The target is a Ner winged helix-turn-helix DNA-binding domain-containing protein from Alphaproteobacteria.

Target sequence: MARTADMVPAEIRFRLNSKGLTFADVDRAYGLKDGTARKAARQPHIDGELAIAEMLSCSPRELWPSRFGVGGKRLKPQPVKNYTDPPRLSHRQKQRAA

Starting nanobody, numbered sequentially along the chain: QVKLEESGGGLVQAGGSLRLSCAASGSTSSIKFTGWFRQAPGKEREFVADIWYSDDITYYADSVKGRFTIYRDNYKNTVYLQMNSLKPEDTAVYYCNAFDDRTRRLYWGQGTQVTVSS

Computed backbone of the complex, before any changes:
């Protein structure tokens, strides 16, 4: 099984919009926290991945091959390079402001 | 509000056929699309097929293309999945869903079992 590049978030948004859907529609339809589908489009988030893929009539592997390995199994843990947001250190950080 | 009821599942030998039905009731005039999904034991739910009402365009998972056909009957508010050339790998619980454009919500049926024996 050959891997291809992940679909960029802008193209995912475009495909949703061409079907009359938004990321907010995906969140609402699947009971997800606000912003989850948009986040899943750019970095690993299993619930958002499943929701987007179902709305786009495909599998998550077709959208984000980098998140899946041999045999089509979703990688666990995900490669660090798949994350685009800053590390979660911000919610536990100790900032020496003064 | 949309309510969905699947039917037509059962036991069939490999190479056989089944037709699943997804009957919609309630406020059905705004349904935008209806789809079929399946889940085998120990596996994640996967997309099978859907039909989009505005242009009647259909989509199929690669694993079922050429074997399954999705179509709808507007007068009965029912979407069908004709499953031909069934394989043991098609064994799963099949669920339908429908997206209602008015409420912007997705509604799911409770599922129907399909078992394909060799």
């Amino acid at each position: 099984m050959a891997r291809t590049a992940d679909m960029v978030p802008a193209e995912i948004r475009f495909r949703l919009n061409s079907k009359g859907l938004t990321f907010a529609d995906v969140d609402r339809a699947y009971g997800l926290k606000d912003g989850t589908a948009r986040k899943a489009a750019r970095q690993p988030h299993i619930d958002g991945e499943l929701a987007i893929a179902e709305m786009l009539s495909c599998s998550p592997r077709e959208l984000w091959p980098s998140r899946f390995g041999v045999g089509g199994k979703r990688l666990k843990p995900q490669p660090v390079k798949n994350y685009t947001d800053p590390p979660r250190l911000s919610h536990r950080q100790k900032q020496r402001a003064a | 509000q949309v309510k969905l009821e699947e039917s037509g599942g059962g036991l069939v030998q490999a190479g056989g056929s089944l037709r699943l039905s997804c009957a919609a009731s309630g406020s059905t005039s705004s349904i935008k699309f209806t789809g079929w999904f399946r889940q085998a034991p120990g596996k994640e739910r996967e997309f099978v097929a859907d039909i989009w009402y505005s242009d009647d365009i259909t989509y199929y998972a690669d694993s079922v293309k050429g074997r399954f056909t999705i179509y709808r009957d507007n007068y009965k508010n029912t979407v069908y999945l004709q499953m031909n050339s069934l394989k043991p790998e098609d064994t799963a619980v099949y669920y339908c869903n429908a997206f209602d454009d008015r409420t912007r919500r997705l509604y799911w049926g409770q599922g129907t079992q399909v078992t394909v024996s060799s």

All structures and binding outcomes here are predictions drawn from computed models, and none has been measured.

Round 1 tests Phe33Thr in the binder's CDR1, and the modelled interaction gets much weaker. Phe33 lies against Met55 in a target helix, whereas the threonine variant has no reliable docked position. An aromatic ring offers a broad surface to methionine's flexible, nonpolar side chain, and threonine is probably too short and polar to replace it. The starting design remains the incumbent, the best so far and the basis for the next mutation.

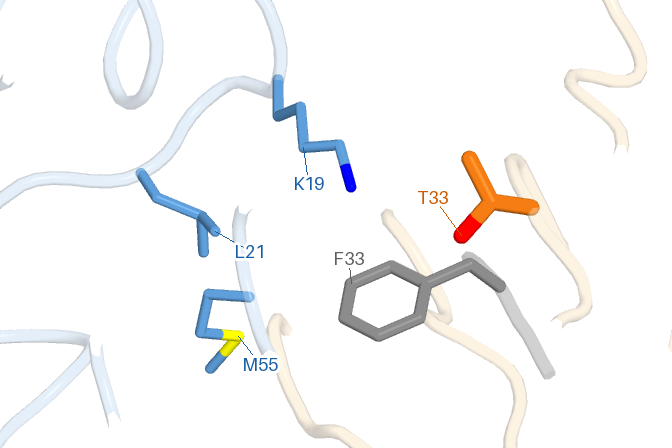
Phe33Thr near target Lys19, Leu21 and Met55, with the old side chain in gray, the new one in orange and target residues in blue. The close-ups each come from a single predicted structure, whose polar contacts are dashed; the discussion ignores those that don't recur across predictions.

In round 2, Leu106Val in CDR3 is predicted to destabilize the complex severely. The binder's leucine rests on the target's helical Ala29 and Tyr30, but with valine the model cannot settle on a binding arrangement. Both side chains are hydrophobic, so the likely difference is reach and shape: valine is a carbon shorter and branches nearer the backbone.

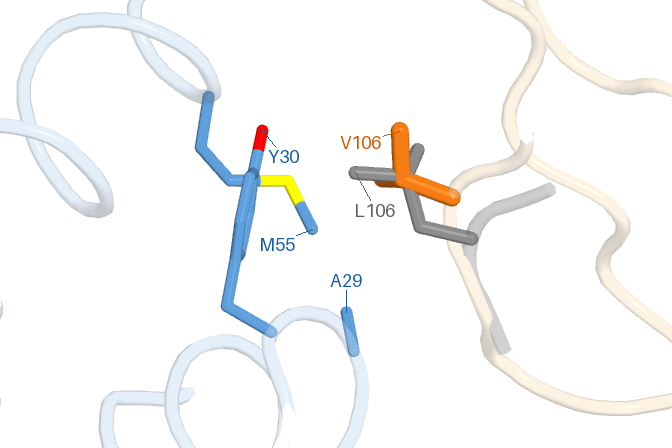
Leu106Val with target Ala29, Tyr30 and Met55.

Round 3 tries Leu106Gly, which is predicted to be highly damaging. Glycine leaves no side chain to cover target Ala29 and Tyr30, and it makes the backbone more flexible. No dependable complex emerges. Together with the valine result, this suggests that the patch needs a nonpolar group of sufficient length.

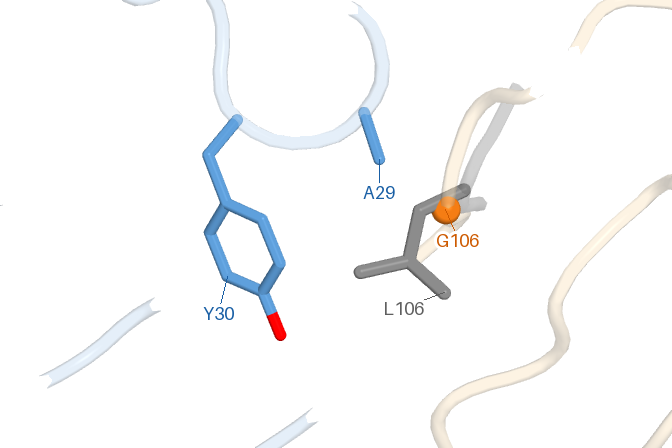
Leu106Gly, overlaid on the incumbent's pose, with target Ala29 and Tyr30.

Round 4 combines Asp50Glu, Phe99Leu and Leu106Gly, and predicted binding weakens sharply. In the incumbent, Asp50 of CDR2 hydrogen-bonds to Ser57 in a target loop, while Phe99 of CDR3 sits against target Leu21 and Met55. The variant cannot be placed with confidence. Leu106Gly is already very costly alone, so the result says little about lengthening the acid or removing the ring.

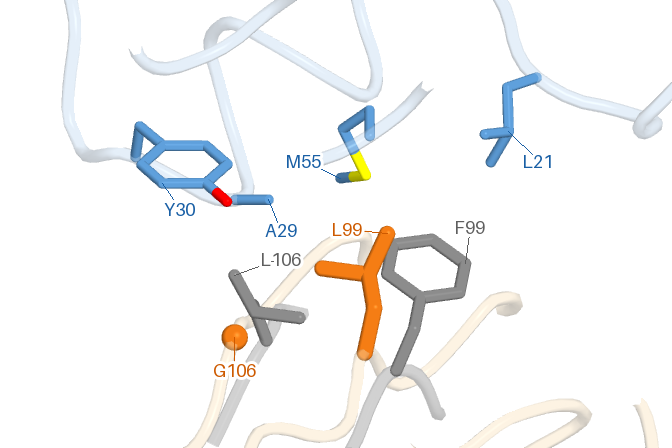
Phe99Leu and Leu106Gly, overlaid on the incumbent's pose, with target Leu21, Ala29, Tyr30 and Met55.

Lys32Phe, Arg104Tyr and Leu106Phe enter together in round 5 and are predicted to destabilize the complex greatly. The binder's Arg104 forms a salt bridge with target Asp25 and a hydrogen bond to the backbone of Gly20, and it leans on the like-charged Arg28. Tyrosine cannot supply that salt bridge. The other mutations put rings where Lys32 grazes target Lys19 and Gly20 and where Leu106 meets Ala29 and Tyr30. Docking becomes uncertain, and any of the three could be responsible.

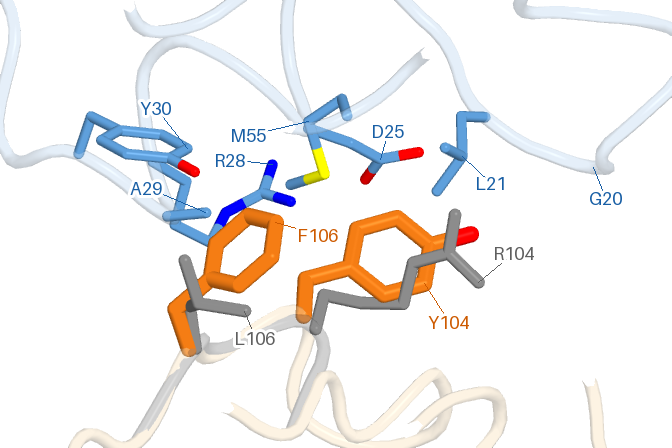
Arg104Tyr and Leu106Phe, overlaid on the incumbent's pose, with target residues including Gly20, Asp25, Arg28 and Tyr30.

With Phe99Ile in round 6, the modelled interaction becomes far weaker. The phenylalanine spans target Leu21 and Met55, and its replacement yields no trustworthy complex. Isoleucine keeps the hydrophobic character but is smaller and branched, so the site appears to depend on the size or flat face of the ring.

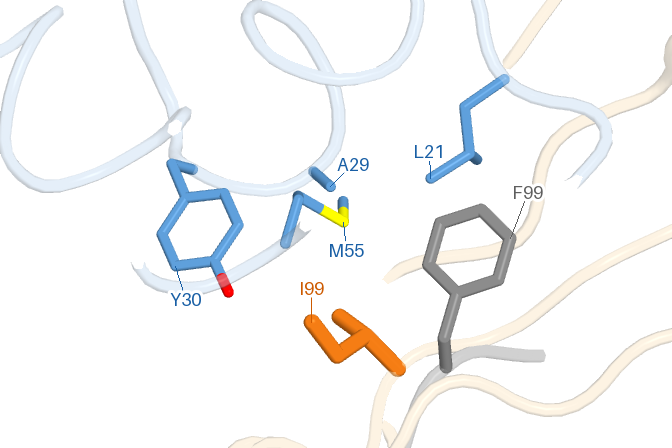
Phe99Ile with target Leu21, Ala29, Tyr30 and Met55.

Round 7 makes the CDR1 mutation Lys32Leu, which is predicted to weaken binding greatly. The lysine only brushes target Lys19 and Gly20, yet the leucine variant has no convincing docked position. Such faint contacts do not explain so large an effect.

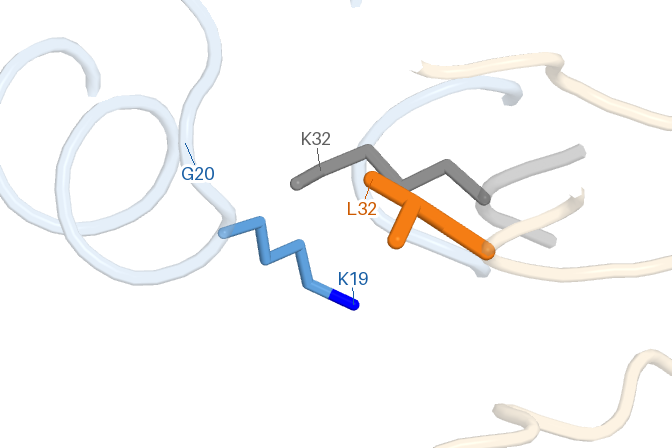
Lys32Leu with target Lys19 and Gly20.

In round 8, Asn97Thr at the base of CDR3 is predicted to be very damaging. Asn97 makes only glancing contact with target Tyr30, but the model loses confidence in the complex when threonine replaces it. The contacts again offer little explanation. A branched residue here might disturb the loop that carries the binder's Phe99 and Leu106.

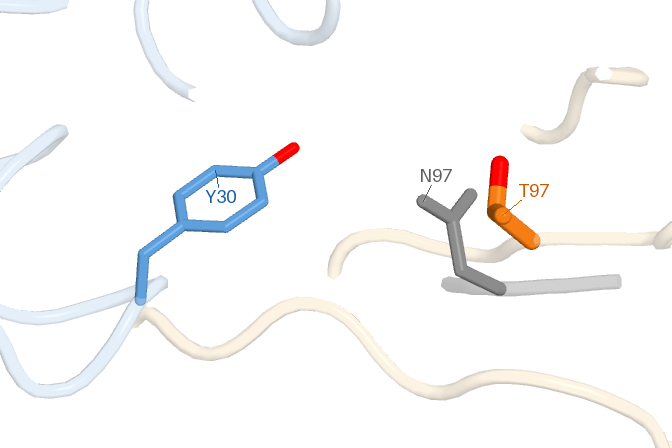
Asn97Thr with target Tyr30.

Round 9 introduces Arg105Leu in CDR3, and the modelled interaction gets stronger. Arg105 has no lasting contact with the target, whereas leucine settles against the helical Arg28. Elsewhere, the binder's Tyr59 gains a contact with target Lys19. Although arginine ends in a charged group, its stalk is hydrocarbon, and leucine can plausibly cover that stalk without bringing another positive charge near it. The Leu105 variant becomes the incumbent.

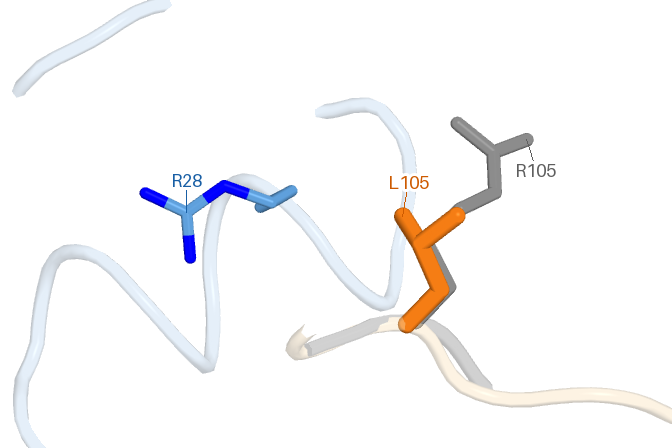
Arg105Leu with target Arg28.

Leu105Asp follows in round 10 and is predicted to destabilize the complex heavily. An acid might seem a natural partner for target Arg28, but the leucine contact is given up and no reliable arrangement takes its place. Across arginine, leucine and aspartate, the pattern suggests that nonpolar contact matters more here than charge. Leu105 stays.

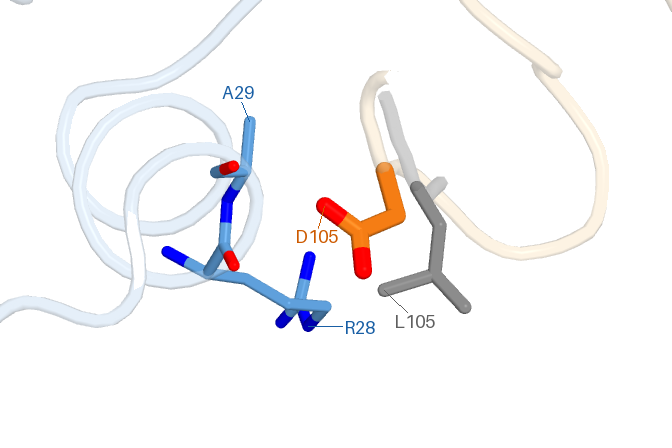
Leu105Asp, overlaid on the incumbent's pose, with target Arg28 and Ala29.

Round 11 brings together Lys32Arg, Phe33His and Tyr59Arg, and predicted binding falls steeply. In the incumbent, Lys32 touches target Gly20, Phe33 covers Leu21 and Met55, and Tyr59 of CDR2 lies along Lys19 and Ser57. The variant's placement is unresolved. Histidine makes a hydrophobic contact more polar, and Arg59 could be repelled by target Lys19, but the separate effects cannot be distinguished.

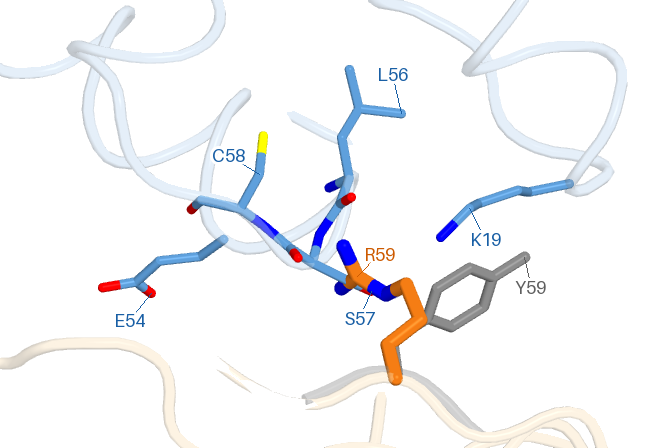
Tyr59Arg, overlaid on the incumbent's pose, with target residues including Lys19, Glu54 and Ser57.

The round 12 set, Trp52Glu, Phe99Tyr and Leu106Tyr, is predicted to be strongly damaging. Trp52 in CDR2 rests on target Lys19, Phe99 contacts Leu21, Asp25 and Met55, and Leu106 lies on Ala29 and Tyr30. With all three replaced, the model finds no credible complex. Glutamate could in principle pair with the lysine, but it sacrifices a large nonpolar surface, while the tyrosines add bulk and hydroxyl groups at largely hydrophobic sites. No single mutation can be blamed.

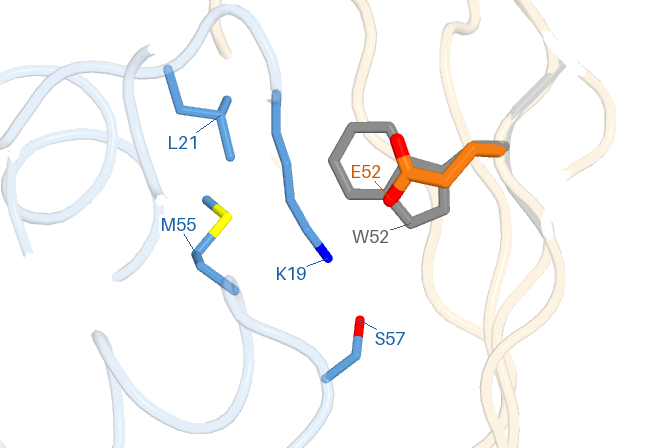
Trp52Glu, overlaid on the incumbent's pose, with target Lys19, Leu21, Met55 and Ser57.

In round 13, Thr58Ile in CDR2 is predicted to stabilize the complex. Neither threonine nor isoleucine makes steady contact with the target. The differences appear elsewhere: the binder's framework Phe47 gains a contact with target Cys58, while Phe33 loses its contact with Leu21. The benefit is presumably indirect, perhaps a small change in how CDR2 sits. Ile58 joins Leu105 in the incumbent.

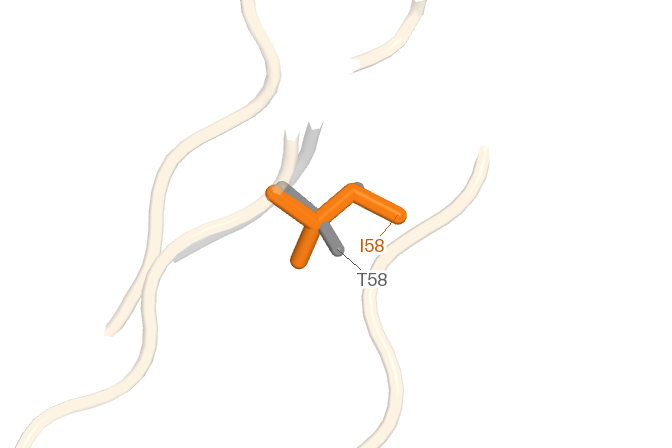
Thr58Ile, with no target residue close enough to be drawn.

Round 14 changes CDR2 with Trp52Ile, Ser54Gly and Tyr59Ile, a combination predicted to strengthen binding. Ile52 keeps the contact with target Lys19, while Ile59 keeps Ser57 but no longer touches the lysine. The binder's position 54 has no steady target contact before or after. Meanwhile, the binder's Asp50 gains a salt bridge with Lys19, and Phe33 now reaches both Lys19 and Leu21.

One reading is that trimming two large aromatic residues lets the lysine settle with its stalk against Phe33 and its charged tip beside Asp50. The mutations are tested only as a group, so they share the credit, and all three pass into the incumbent.

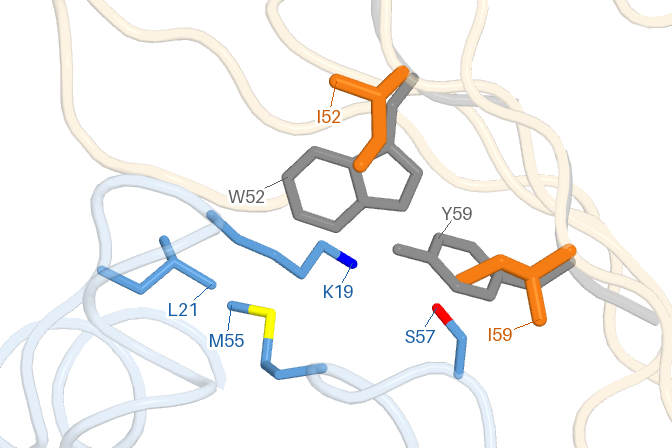
Trp52Ile and Tyr59Ile with target Lys19, Leu21, Met55 and Ser57.

Round 15 applies Leu105Asp to this new incumbent, and the modelled interaction is much weaker. Leucine still rests on target Arg28, and exchanging it for aspartate again leaves the docking uncertain. The remodelled CDR2 does not compensate, which supports a preference for a nonpolar side chain at position 105.

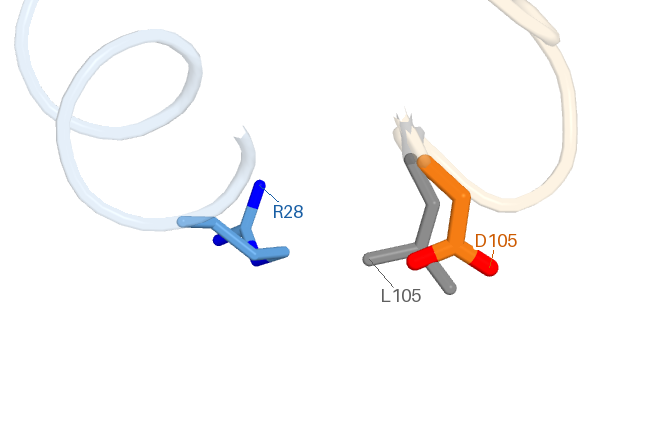
Leu105Asp, overlaid on the incumbent's pose, with target Arg28.

Phe33Glu, in round 16, is predicted to weaken binding drastically. The binder's Phe33 now touches target Lys19, Leu21 and Met55. The glutamate variant docks in a different way, with Glu33 lying against target Arg13 and forming salt bridges with Arg13 and Arg38. A charge is probably unwelcome against Leu21 and Met55, and the new ion pairs do not appear to repay the loss of the original fit.

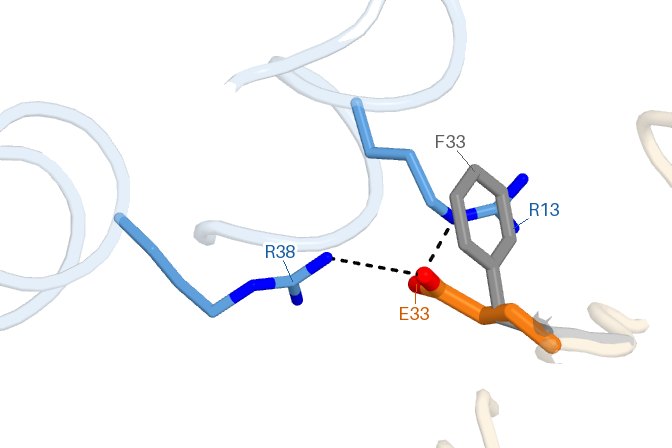
Phe33Glu with target Arg13 and Arg38, the incumbent being overlaid on the variant's pose.

Round 17 tests Phe99Leu alone, and it is predicted to be severely damaging. The ring's contacts with target Leu21 and Met55 give way to a complex that cannot be modelled reliably. Leucine branches differently from the isoleucine of round 6 yet also fares badly, which points to the missing ring as the common cause.

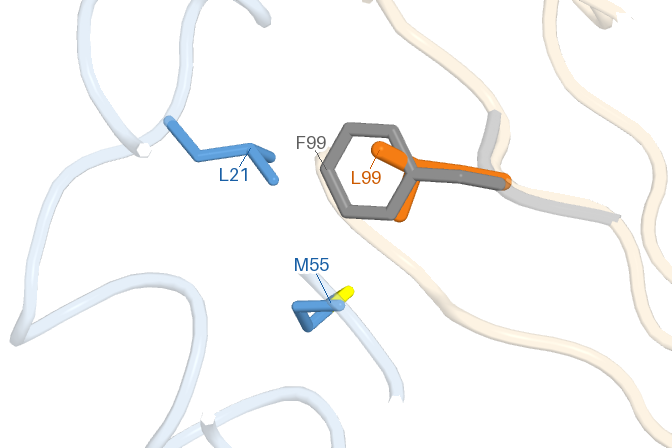
Phe99Leu, overlaid on the incumbent's pose, with target Leu21 and Met55.

In round 18, Phe99Ser is predicted to destabilize the complex greatly. Serine is small and polar, offers little surface to target Leu21 and Met55, and leaves the binder without a well-defined position. This agrees with the other substitutions at the site, and Phe99 is retained.

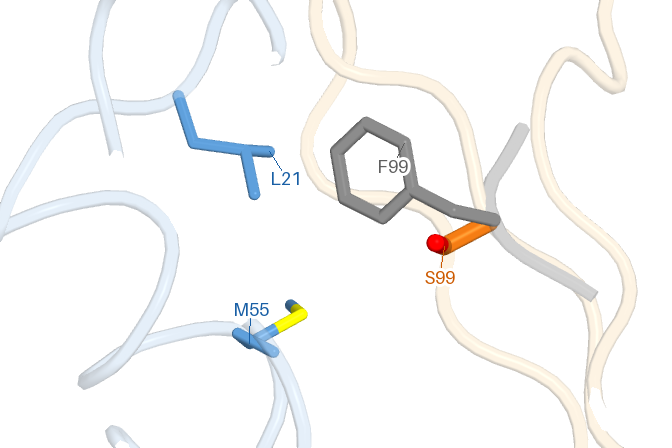
Phe99Ser, overlaid on the incumbent's pose, with target Leu21 and Met55.

Round 19 combines Lys32Leu, Ile59Tyr and Leu105Arg, and the modelled interaction gets far weaker. Leu32 still skims target Lys19 but no longer Gly20, Tyr59 touches Ser57 as the isoleucine does, and Arg105 gives up the contact with Arg28. The set reverses the gain of round 9, undoes part of round 14 and repeats the costly mutation of round 7, so several causes may contribute. The incumbent is unchanged.

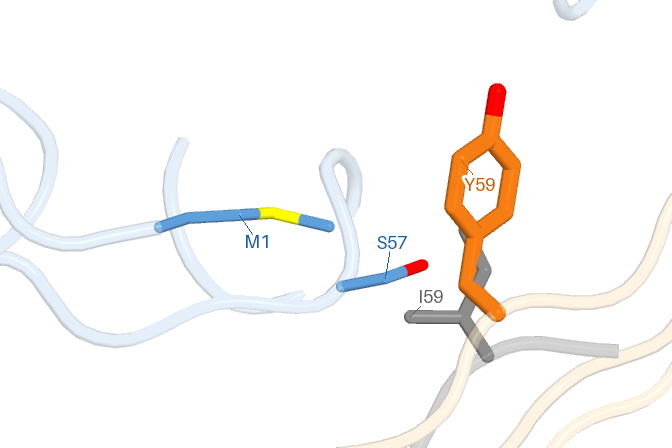
Ile59Tyr with target Met1 and Ser57.

The best design overall is the one from round 14, carrying Trp52Ile, Ser54Gly, Thr58Ile, Tyr59Ile and Arg105Leu. Its interface is modelled with confidence, and it is predicted to bind far more strongly than the starting nanobody.

Final sequence: QVKLEESGGGLVQAGGSLRLSCAASGSTSSIKFTGWFRQAPGKEREFVADIIYGDDIIIYADSVKGRFTIYRDNYKNTVYLQMNSLKPEDTAVYYCNAFDDRTRLLYWGQGTQVTVSS

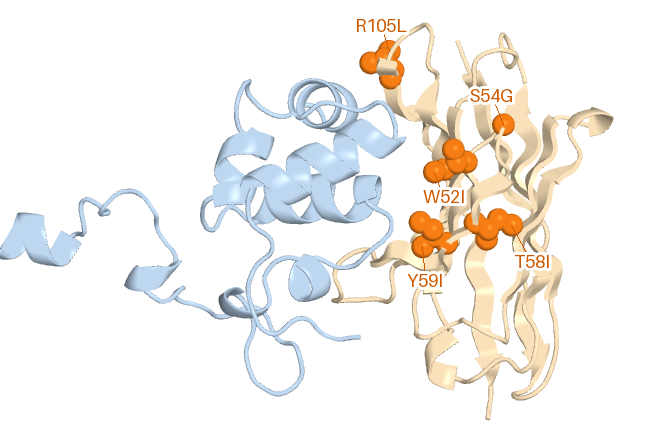
The final complex, with the target in pale blue, the binder in pale orange and side chains that differ from the start as orange spheres.

Against this target, the predictions favor a hydrophobic centre, with the binder's Phe33 and Phe99 covering target Leu21 and Met55. Every replacement tried for either ring is unfavorable, including aliphatic ones at position 99. Along the neighbouring target helix, they favor leucine at binder position 105 against Arg28 and at position 106 against Ala29 and Tyr30, with framework Trp108 also resting on Tyr30. In CDR2, the preferred combination has Ile52 against target Lys19 and Ile59 against Ser57, together with Gly54 and Ile58, which make no steady contact.

Charged side chains serve where they have a well-placed partner. The binder's Asp50 pairs with target Lys19 and hydrogen-bonds to Ser57, Arg104 engages Asp25 and the Gly20 backbone, and Arg45 pairs with Glu54. Framework Phe37 and Phe47 lie against target Glu54 and Ser57, respectively. None of these residues is mutated alone, so their value is inferred from the modelled contacts.

The predictions argue against shortening Leu106, removing either central ring, or placing an acid at binder position 33 or 105 merely because a basic target residue is nearby. They also favor keeping the binder's Lys32 and Asn97, which appear to matter more than their light contacts suggest.